# Reading a minibinder interface, edit by edit

The target is a response regulator receiver domain protein from *Bacteroides pyogenes*.

Target sequence: MKKKILLIDDKPAIGKVVSVYLEDKYDLIYLENPLTAIEWLKQGNRPDLIILDLYMPHMPGKAFLKYLKESEPLASVPVVVLSSEEDATERIRLLEEGIADYILKPFDPLELKTRIKKVIE

Starting minibinder sequence: QKKSLKEKIKEFAKRFLNEFLTGEDDEEIERALRIFKKAEDDDDDTIRKLAAKVLRFFLKALDNEDDPETLLEEFMEDFDDDIDDIEELLQ

Every structure and every change in binding described here is a computed prediction, not a laboratory measurement.

## Binder helix 2 and the preceding loop

Problem: What do L33Q and F36W, both in the binder's helix 2, do to the starting design?

Solution: They bring a large predicted loss. Leu33 rests against target Lys16, Val17 and Val20, a largely nonpolar surface that probably suits glutamine poorly. Phe36 only grazes target Tyr21, but tryptophan could strain the binder's own packing. The candidate cannot be placed reliably, so the starting design remains the parent sequence.

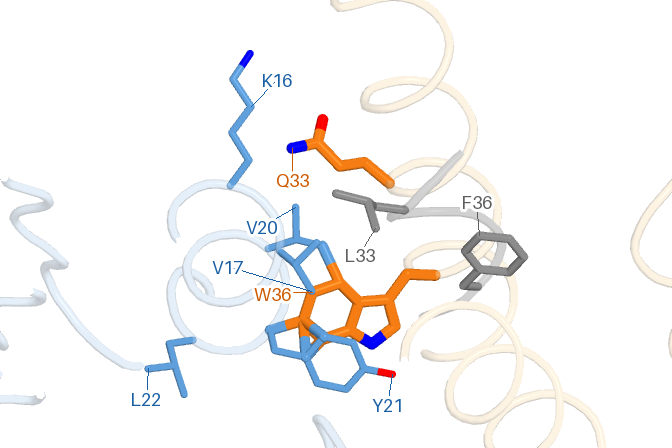
L33Q and F36W near target Lys16, Val17, Val20 and Tyr21, with old side chains gray, new ones orange and target residues blue. The close-ups each come from a single predicted structure, whose polar contacts are dashed; a bond that most other predictions lack is treated as absent in the text.

Problem: How do the loop edits G23K and D26E fare?

Solution: The pair is predicted to impair binding. Gly23 and Asp26 only brush target Lys16, and the candidate's placement is uncertain. A new lysine might repel Lys16, or the loop may need glycine's flexibility.

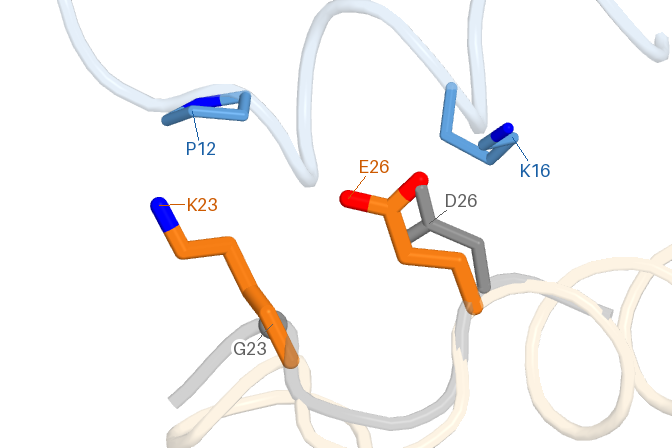
G23K and D26E near target Pro12 and Lys16.

Problem: What follows from K37F and E40Q in helix 2?

Solution: A predicted loss follows, with no dependable binding geometry. Lys37 lies against target Val20 and Tyr21, hydrogen-bonds to the Val20 backbone and forms a salt bridge with Asp24. Its own backbone bonds to Tyr21. Phenylalanine cannot supply the side chain's polar links. Binder Glu40 also bonds to target Tyr21 and touches Leu110, so either edit could contribute.

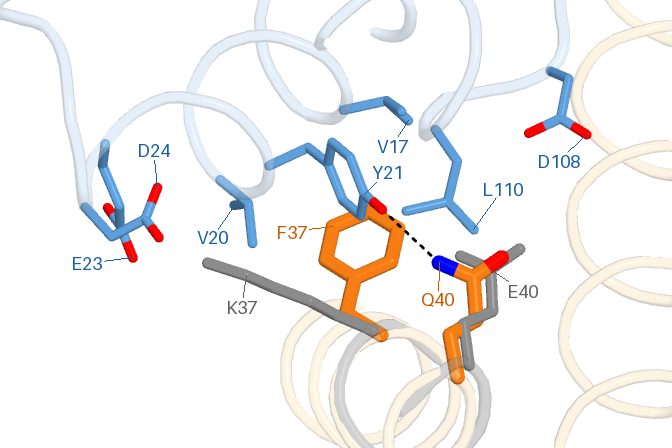
K37F and E40Q near target Val20, Tyr21, Asp24, Asp108 and Leu110.

Problem: What about K37H, paired with L62A in helix 3?

Solution: This candidate is predicted to impair binding, and its pose is unresolved. Histidine is shorter than lysine and mostly uncharged, probably a poor partner for target Asp24. Alanine offers less surface than Leu62, which covers target Lys11, Ala13 and Ile14.

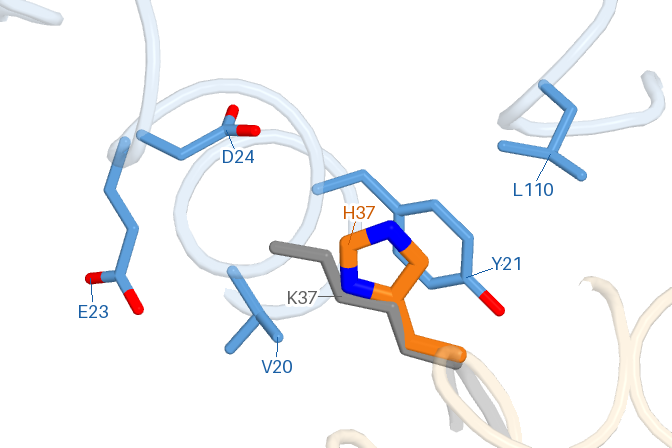
K37H near target Val20, Tyr21 and Asp24.

## The faces of binder helices 2 and 3

Problem: How does helix 3 respond to L59E and D63E?

Solution: The result is a large predicted loss, without a trustworthy pose. Leu59 nestles among target Val17, Phe107 and Pro109, where burying a charge would probably be costly. Lengthening Asp63, which touches target Lys105, is chemically milder, though this candidate cannot separate the two.

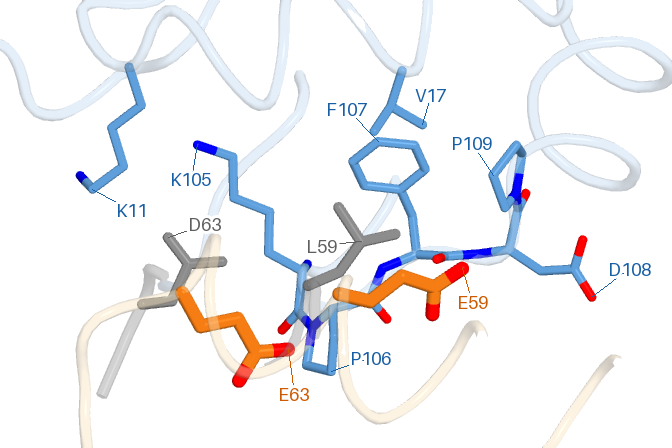
L59E and D63E near target Val17, Lys105, Phe107 and Pro109, with the candidate laid onto the earlier design's pose.

Problem: What happens with I29R and F36A in helix 2?

Solution: They are predicted to impair binding greatly, leaving no credible complex. Ile29 and Phe36 hardly reach target Lys16 and Tyr21, respectively, so lost contacts explain little. Arginine may repel Lys16. Both larger and smaller replacements for Phe36 now accompany losses, hinting at a role in the binder's fold.

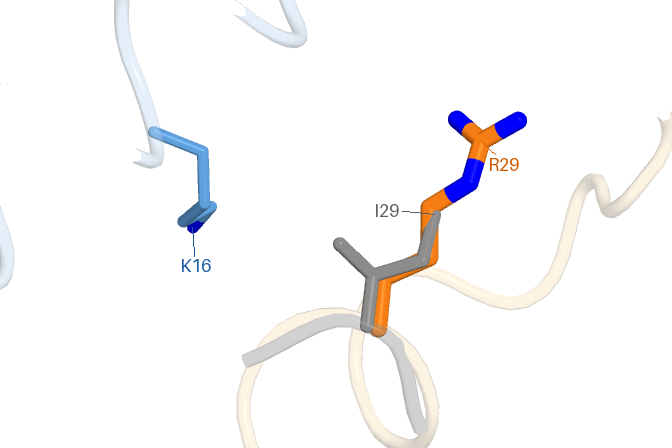
I29R near target Lys16.

Problem: What is the effect of G23D in the loop with E40Y in helix 2?

Solution: The predicted loss is large and the docking uncertain. Tyrosine may be too bulky for Glu40's place beside target Tyr21 and Leu110. Binder Gly23 has now accompanied losses when given either charge, which fits a need for flexibility better than simple repulsion.

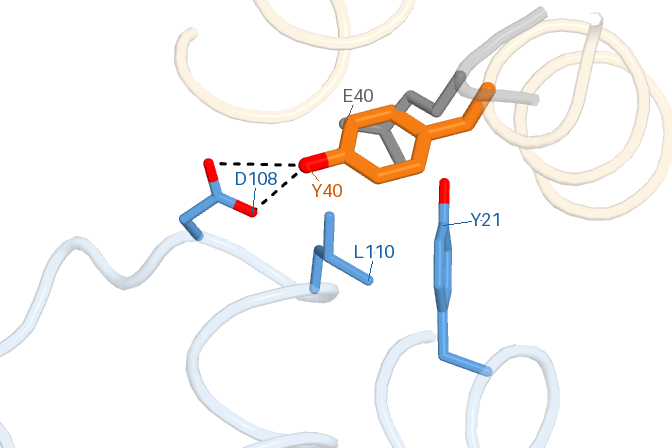
E40Y near target Tyr21, Asp108 and Leu110.

Problem: What does R56W do alone in helix 3?

Solution: Predicted binding is essentially unchanged. Arg56 leans on target Pro106 and hydrogen-bonds to its backbone. Tryptophan keeps the packing without the bond, suggesting that the bond is dispensable. The edit is not carried forward.

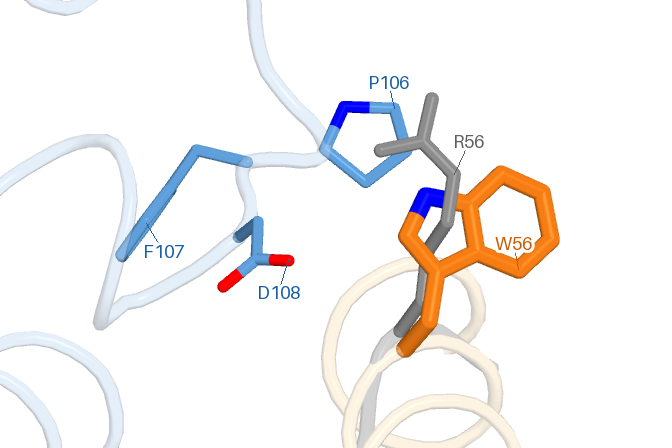
R56W near target Pro106, Phe107 and Asp108.

Problem: How do L33W and E40I fare in helix 2?

Solution: Together they give a large predicted loss and no settled pose. Tryptophan may overfill Leu33's space against target Lys16, Val17 and Val20. Isoleucine cannot reproduce Glu40's hydrogen bond to target Tyr21.

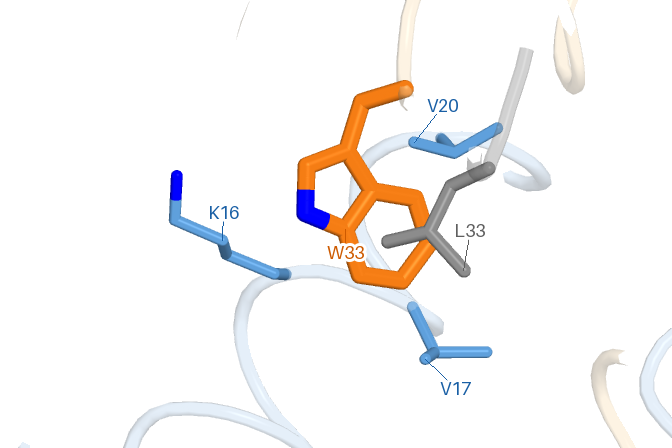
L33W near target Lys16, Val17 and Val20.

Problem: What comes of L62F and D63S in helix 3?

Solution: Another large predicted loss results, with the binder's position in doubt. Phenylalanine may fit awkwardly where Leu62 meets target Lys11, Ala13 and Ile14, while serine removes Asp63's negative charge beside target Lys105.

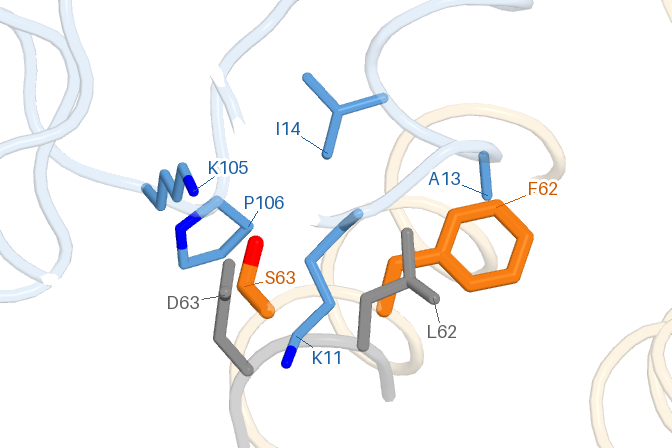
L62F and D63S near target Lys11, Ala13, Ile14 and Lys105.

## Around target Tyr21, Lys16 and Lys105

Problem: What happens when E40Q is paired with I83Y in helix 5?

Solution: The pair is predicted to improve binding. Glu40 sits close to the similarly charged target Asp108. Neutral Gln40 hydrogen-bonds to that residue, while keeping the bond to Tyr21 and the contact with Leu110. Binder position 83 has no lasting target contact before or after. Relief of repulsion is a plausible cause, although Tyr83 may help indirectly, and the earlier loss with K37F now looks more attributable to that edit. This candidate becomes the parent sequence.

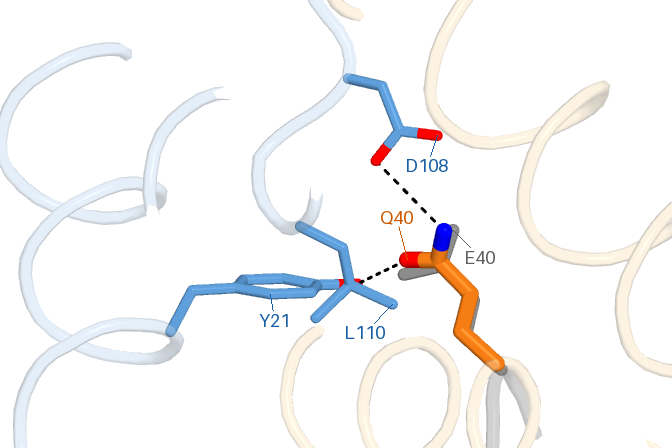
E40Q near target Tyr21, Asp108 and Leu110.

Problem: How do D26E in the loop and L33Y in helix 2 compare with this parent sequence?

Solution: They give a predicted loss. In the parent sequence, Asp26 now touches target Lys16 and forms a salt bridge with it, but Glu26 does neither. Tyr33 retains leucine's packing partners and adds a hydrogen bond to the target's Ala13 backbone, yet binder Leu59 loses contact with target Val17. The larger ring may disturb neighboring packing.

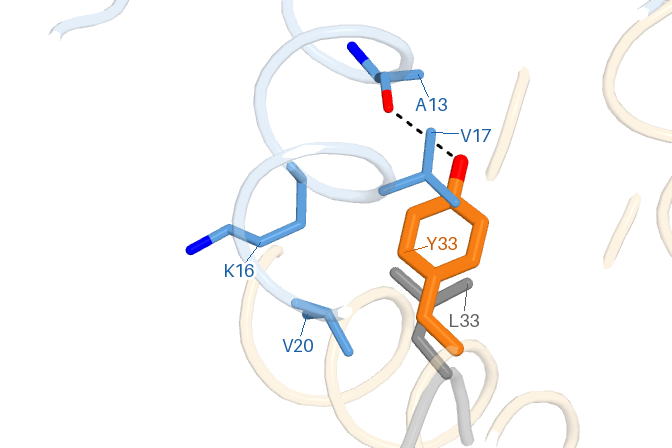
L33Y near target Ala13, Lys16, Val17 and Val20.

Problem: What do K60R and D63E do in helix 3?

Solution: There is no appreciable predicted change, and neither edit is kept. Arg60 rests on target Pro106 as lysine does. Glu63 keeps the contact with target Lys105, adds a salt bridge to it and reaches Lys11, perhaps gaining little because these charges are exposed to water. Its tolerance here points toward L59E as the cause of that earlier loss.

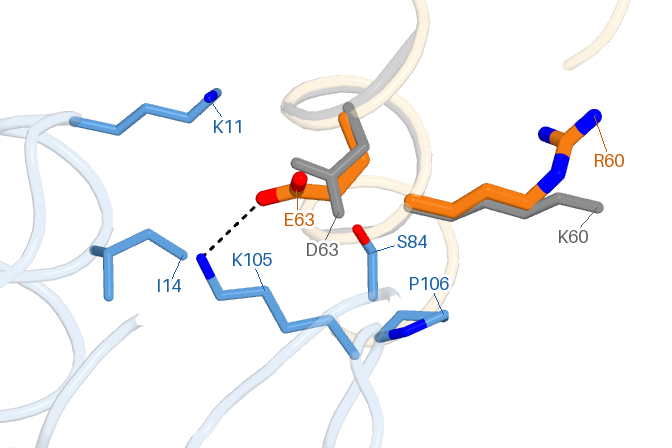
K60R and D63E near target Lys11, Lys105 and Pro106.

Problem: What follows from K37M and Q40N in helix 2?

Solution: They are predicted to impair binding severely, and no reliable pose emerges. Methionine removes a positive charge near target Lys113, but cannot make Lys37's salt bridge to Asp24 or its bond to the Val20 backbone. Asparagine may be too short to link target Tyr21 and Asp108 as Gln40 does.

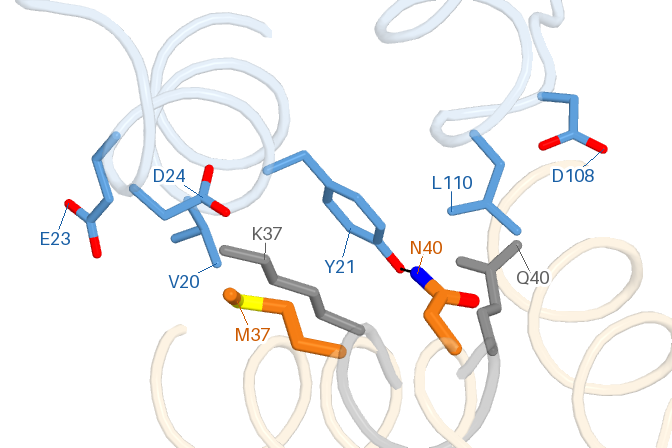
K37M and Q40N near target Val20, Tyr21, Asp24 and Asp108.

## Binder helix 3 and the periphery

Problem: What is the effect of L55I and L62V in helix 3?

Solution: They yield a predicted gain and enter the parent sequence. Ile55 keeps leucine's contact with target Pro109 but leaves Tyr21. Val62 touches target Lys11 as well as Ala13 and Ile14, the two that Leu62 reaches in the preceding design. Elsewhere, binder Glu30 meets target Val20, and binder Lys37 trades packing on Val20 for a bond to the Tyr21 backbone. Binder Asp26 stops packing against target Lys16. The compact, branched side chains may let the helices settle differently, but neither edit can be credited alone.

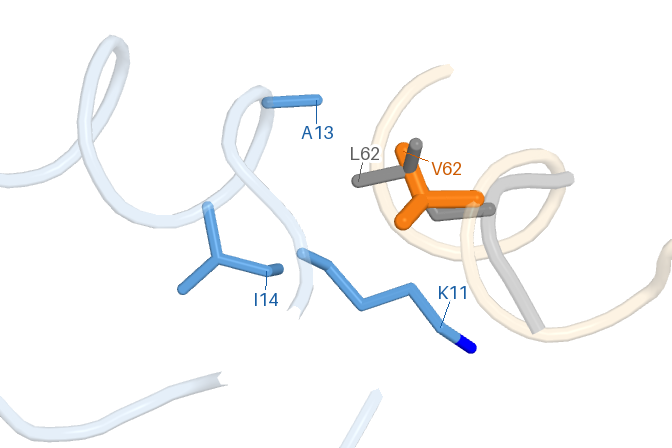
L62V near target Lys11, Ala13 and Ile14.

Problem: How do K8E in helix 1 and E30K in helix 2 fare?

Solution: Predicted binding stays about level, so the parent sequence stands. Binder position 8 has no persistent target contact either way. Lys30 keeps Glu30's contact with target Val20 but leaves Lys16, while binder Arg34 gains contact with Val20. Charge at position 30 seems to matter little.

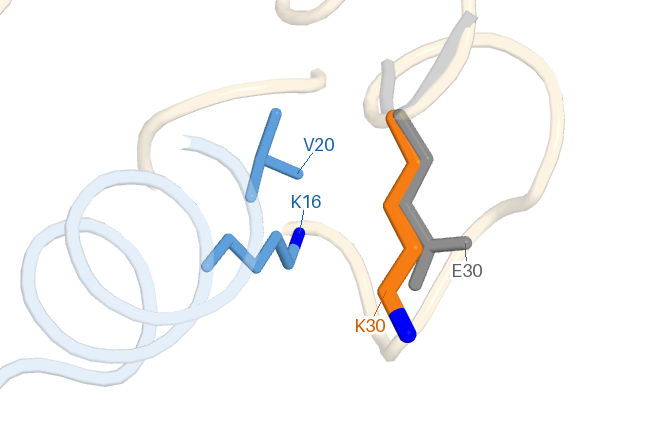
E30K near target Lys16 and Val20.

Problem: What does D80E do alone in a binder loop?

Solution: It produces a large predicted gain and joins the parent sequence. Neither side chain steadily touches the target. Contacts elsewhere only disappear: binder Glu30, Val62 and Asp63 part from target Val20, Ala13 and Lys105, respectively. The contacts do not explain this result, and an effect on the binder's own conformation is only a guess.

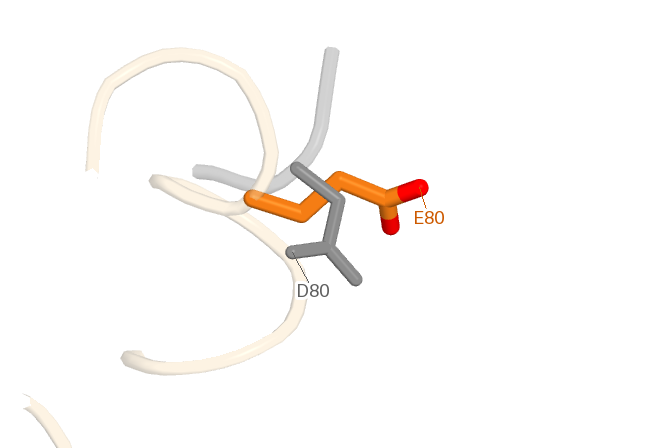
D80E, with the old binder laid onto the new pose and no target residue close enough to draw.

Problem: What comes of R56L in helix 3?

Solution: The prediction is about the same, and the edit is not kept. Leu56 gives up the hydrogen bond to the target's Pro106 backbone but packs against Pro106 and Phe107. Binder Asp25 also loses a salt bridge to target Lys16. As with tryptophan, packing seems sufficient here.

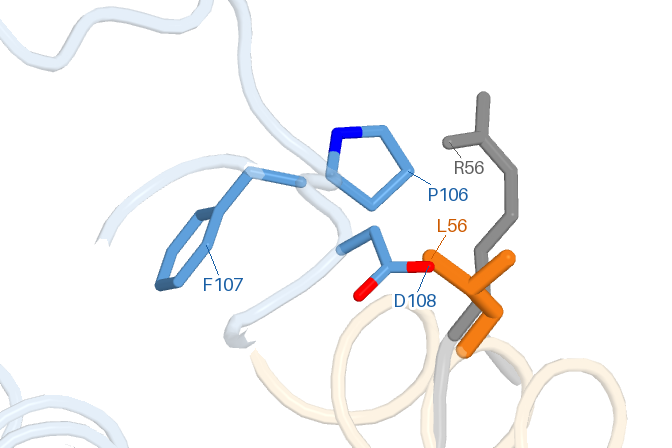
R56L near target Pro106, Phe107 and Asp108.

## What this target wants

The best design carries E40Q, L55I, L62V, D80E and I83Y. It has a confidently modelled interface and a large predicted gain over the start.

Final sequence: QKKSLKEKIKEFAKRFLNEFLTGEDDEEIERALRIFKKAQDDDDDTIRKLAAKVIRFFLKAVDNEDDPETLLEEFMEDFEDDYDDIEELLQ

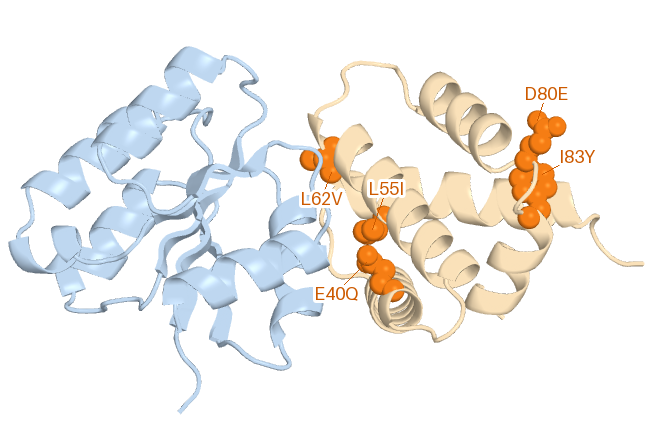
The final complex, with the target pale blue, the binder pale orange and side chains that differ from the start as orange spheres.

The predictions favor a nonpolar center: binder Phe20 against target Ala13 and Val17, Leu33 against Lys16, Val17 and Val20, and Leu59 against Val17, Phe107 and Pro109. Compact, branched Ile55 and Val62 are favored together, meeting target Pro109 and the Lys11–Ile14 surface, respectively.

Beside this center, they favor long polar side chains. Binder Lys37 reaches target Asp24 and the backbone of Val20 and Tyr21, while neutral Gln40 links target Tyr21 and Asp108. At the rim, binder Asp25 and Glu30 pair with target Lys16, and binder Arg34 with target Glu23. Binder positions 30, 56, 60 and 63 tolerate the alternatives seen in the neutral candidates. Glu80 is favored for reasons the interface does not reveal.

The predictions argue against a charge at binder position 59, glutamine or aromatic rings at 33, alanine or phenylalanine at 62, and tyrosine, isoleucine or asparagine at 40. They also discourage replacing binder Gly23, Phe36 or Lys37. These cautions all come from paired edits, so each is an inference.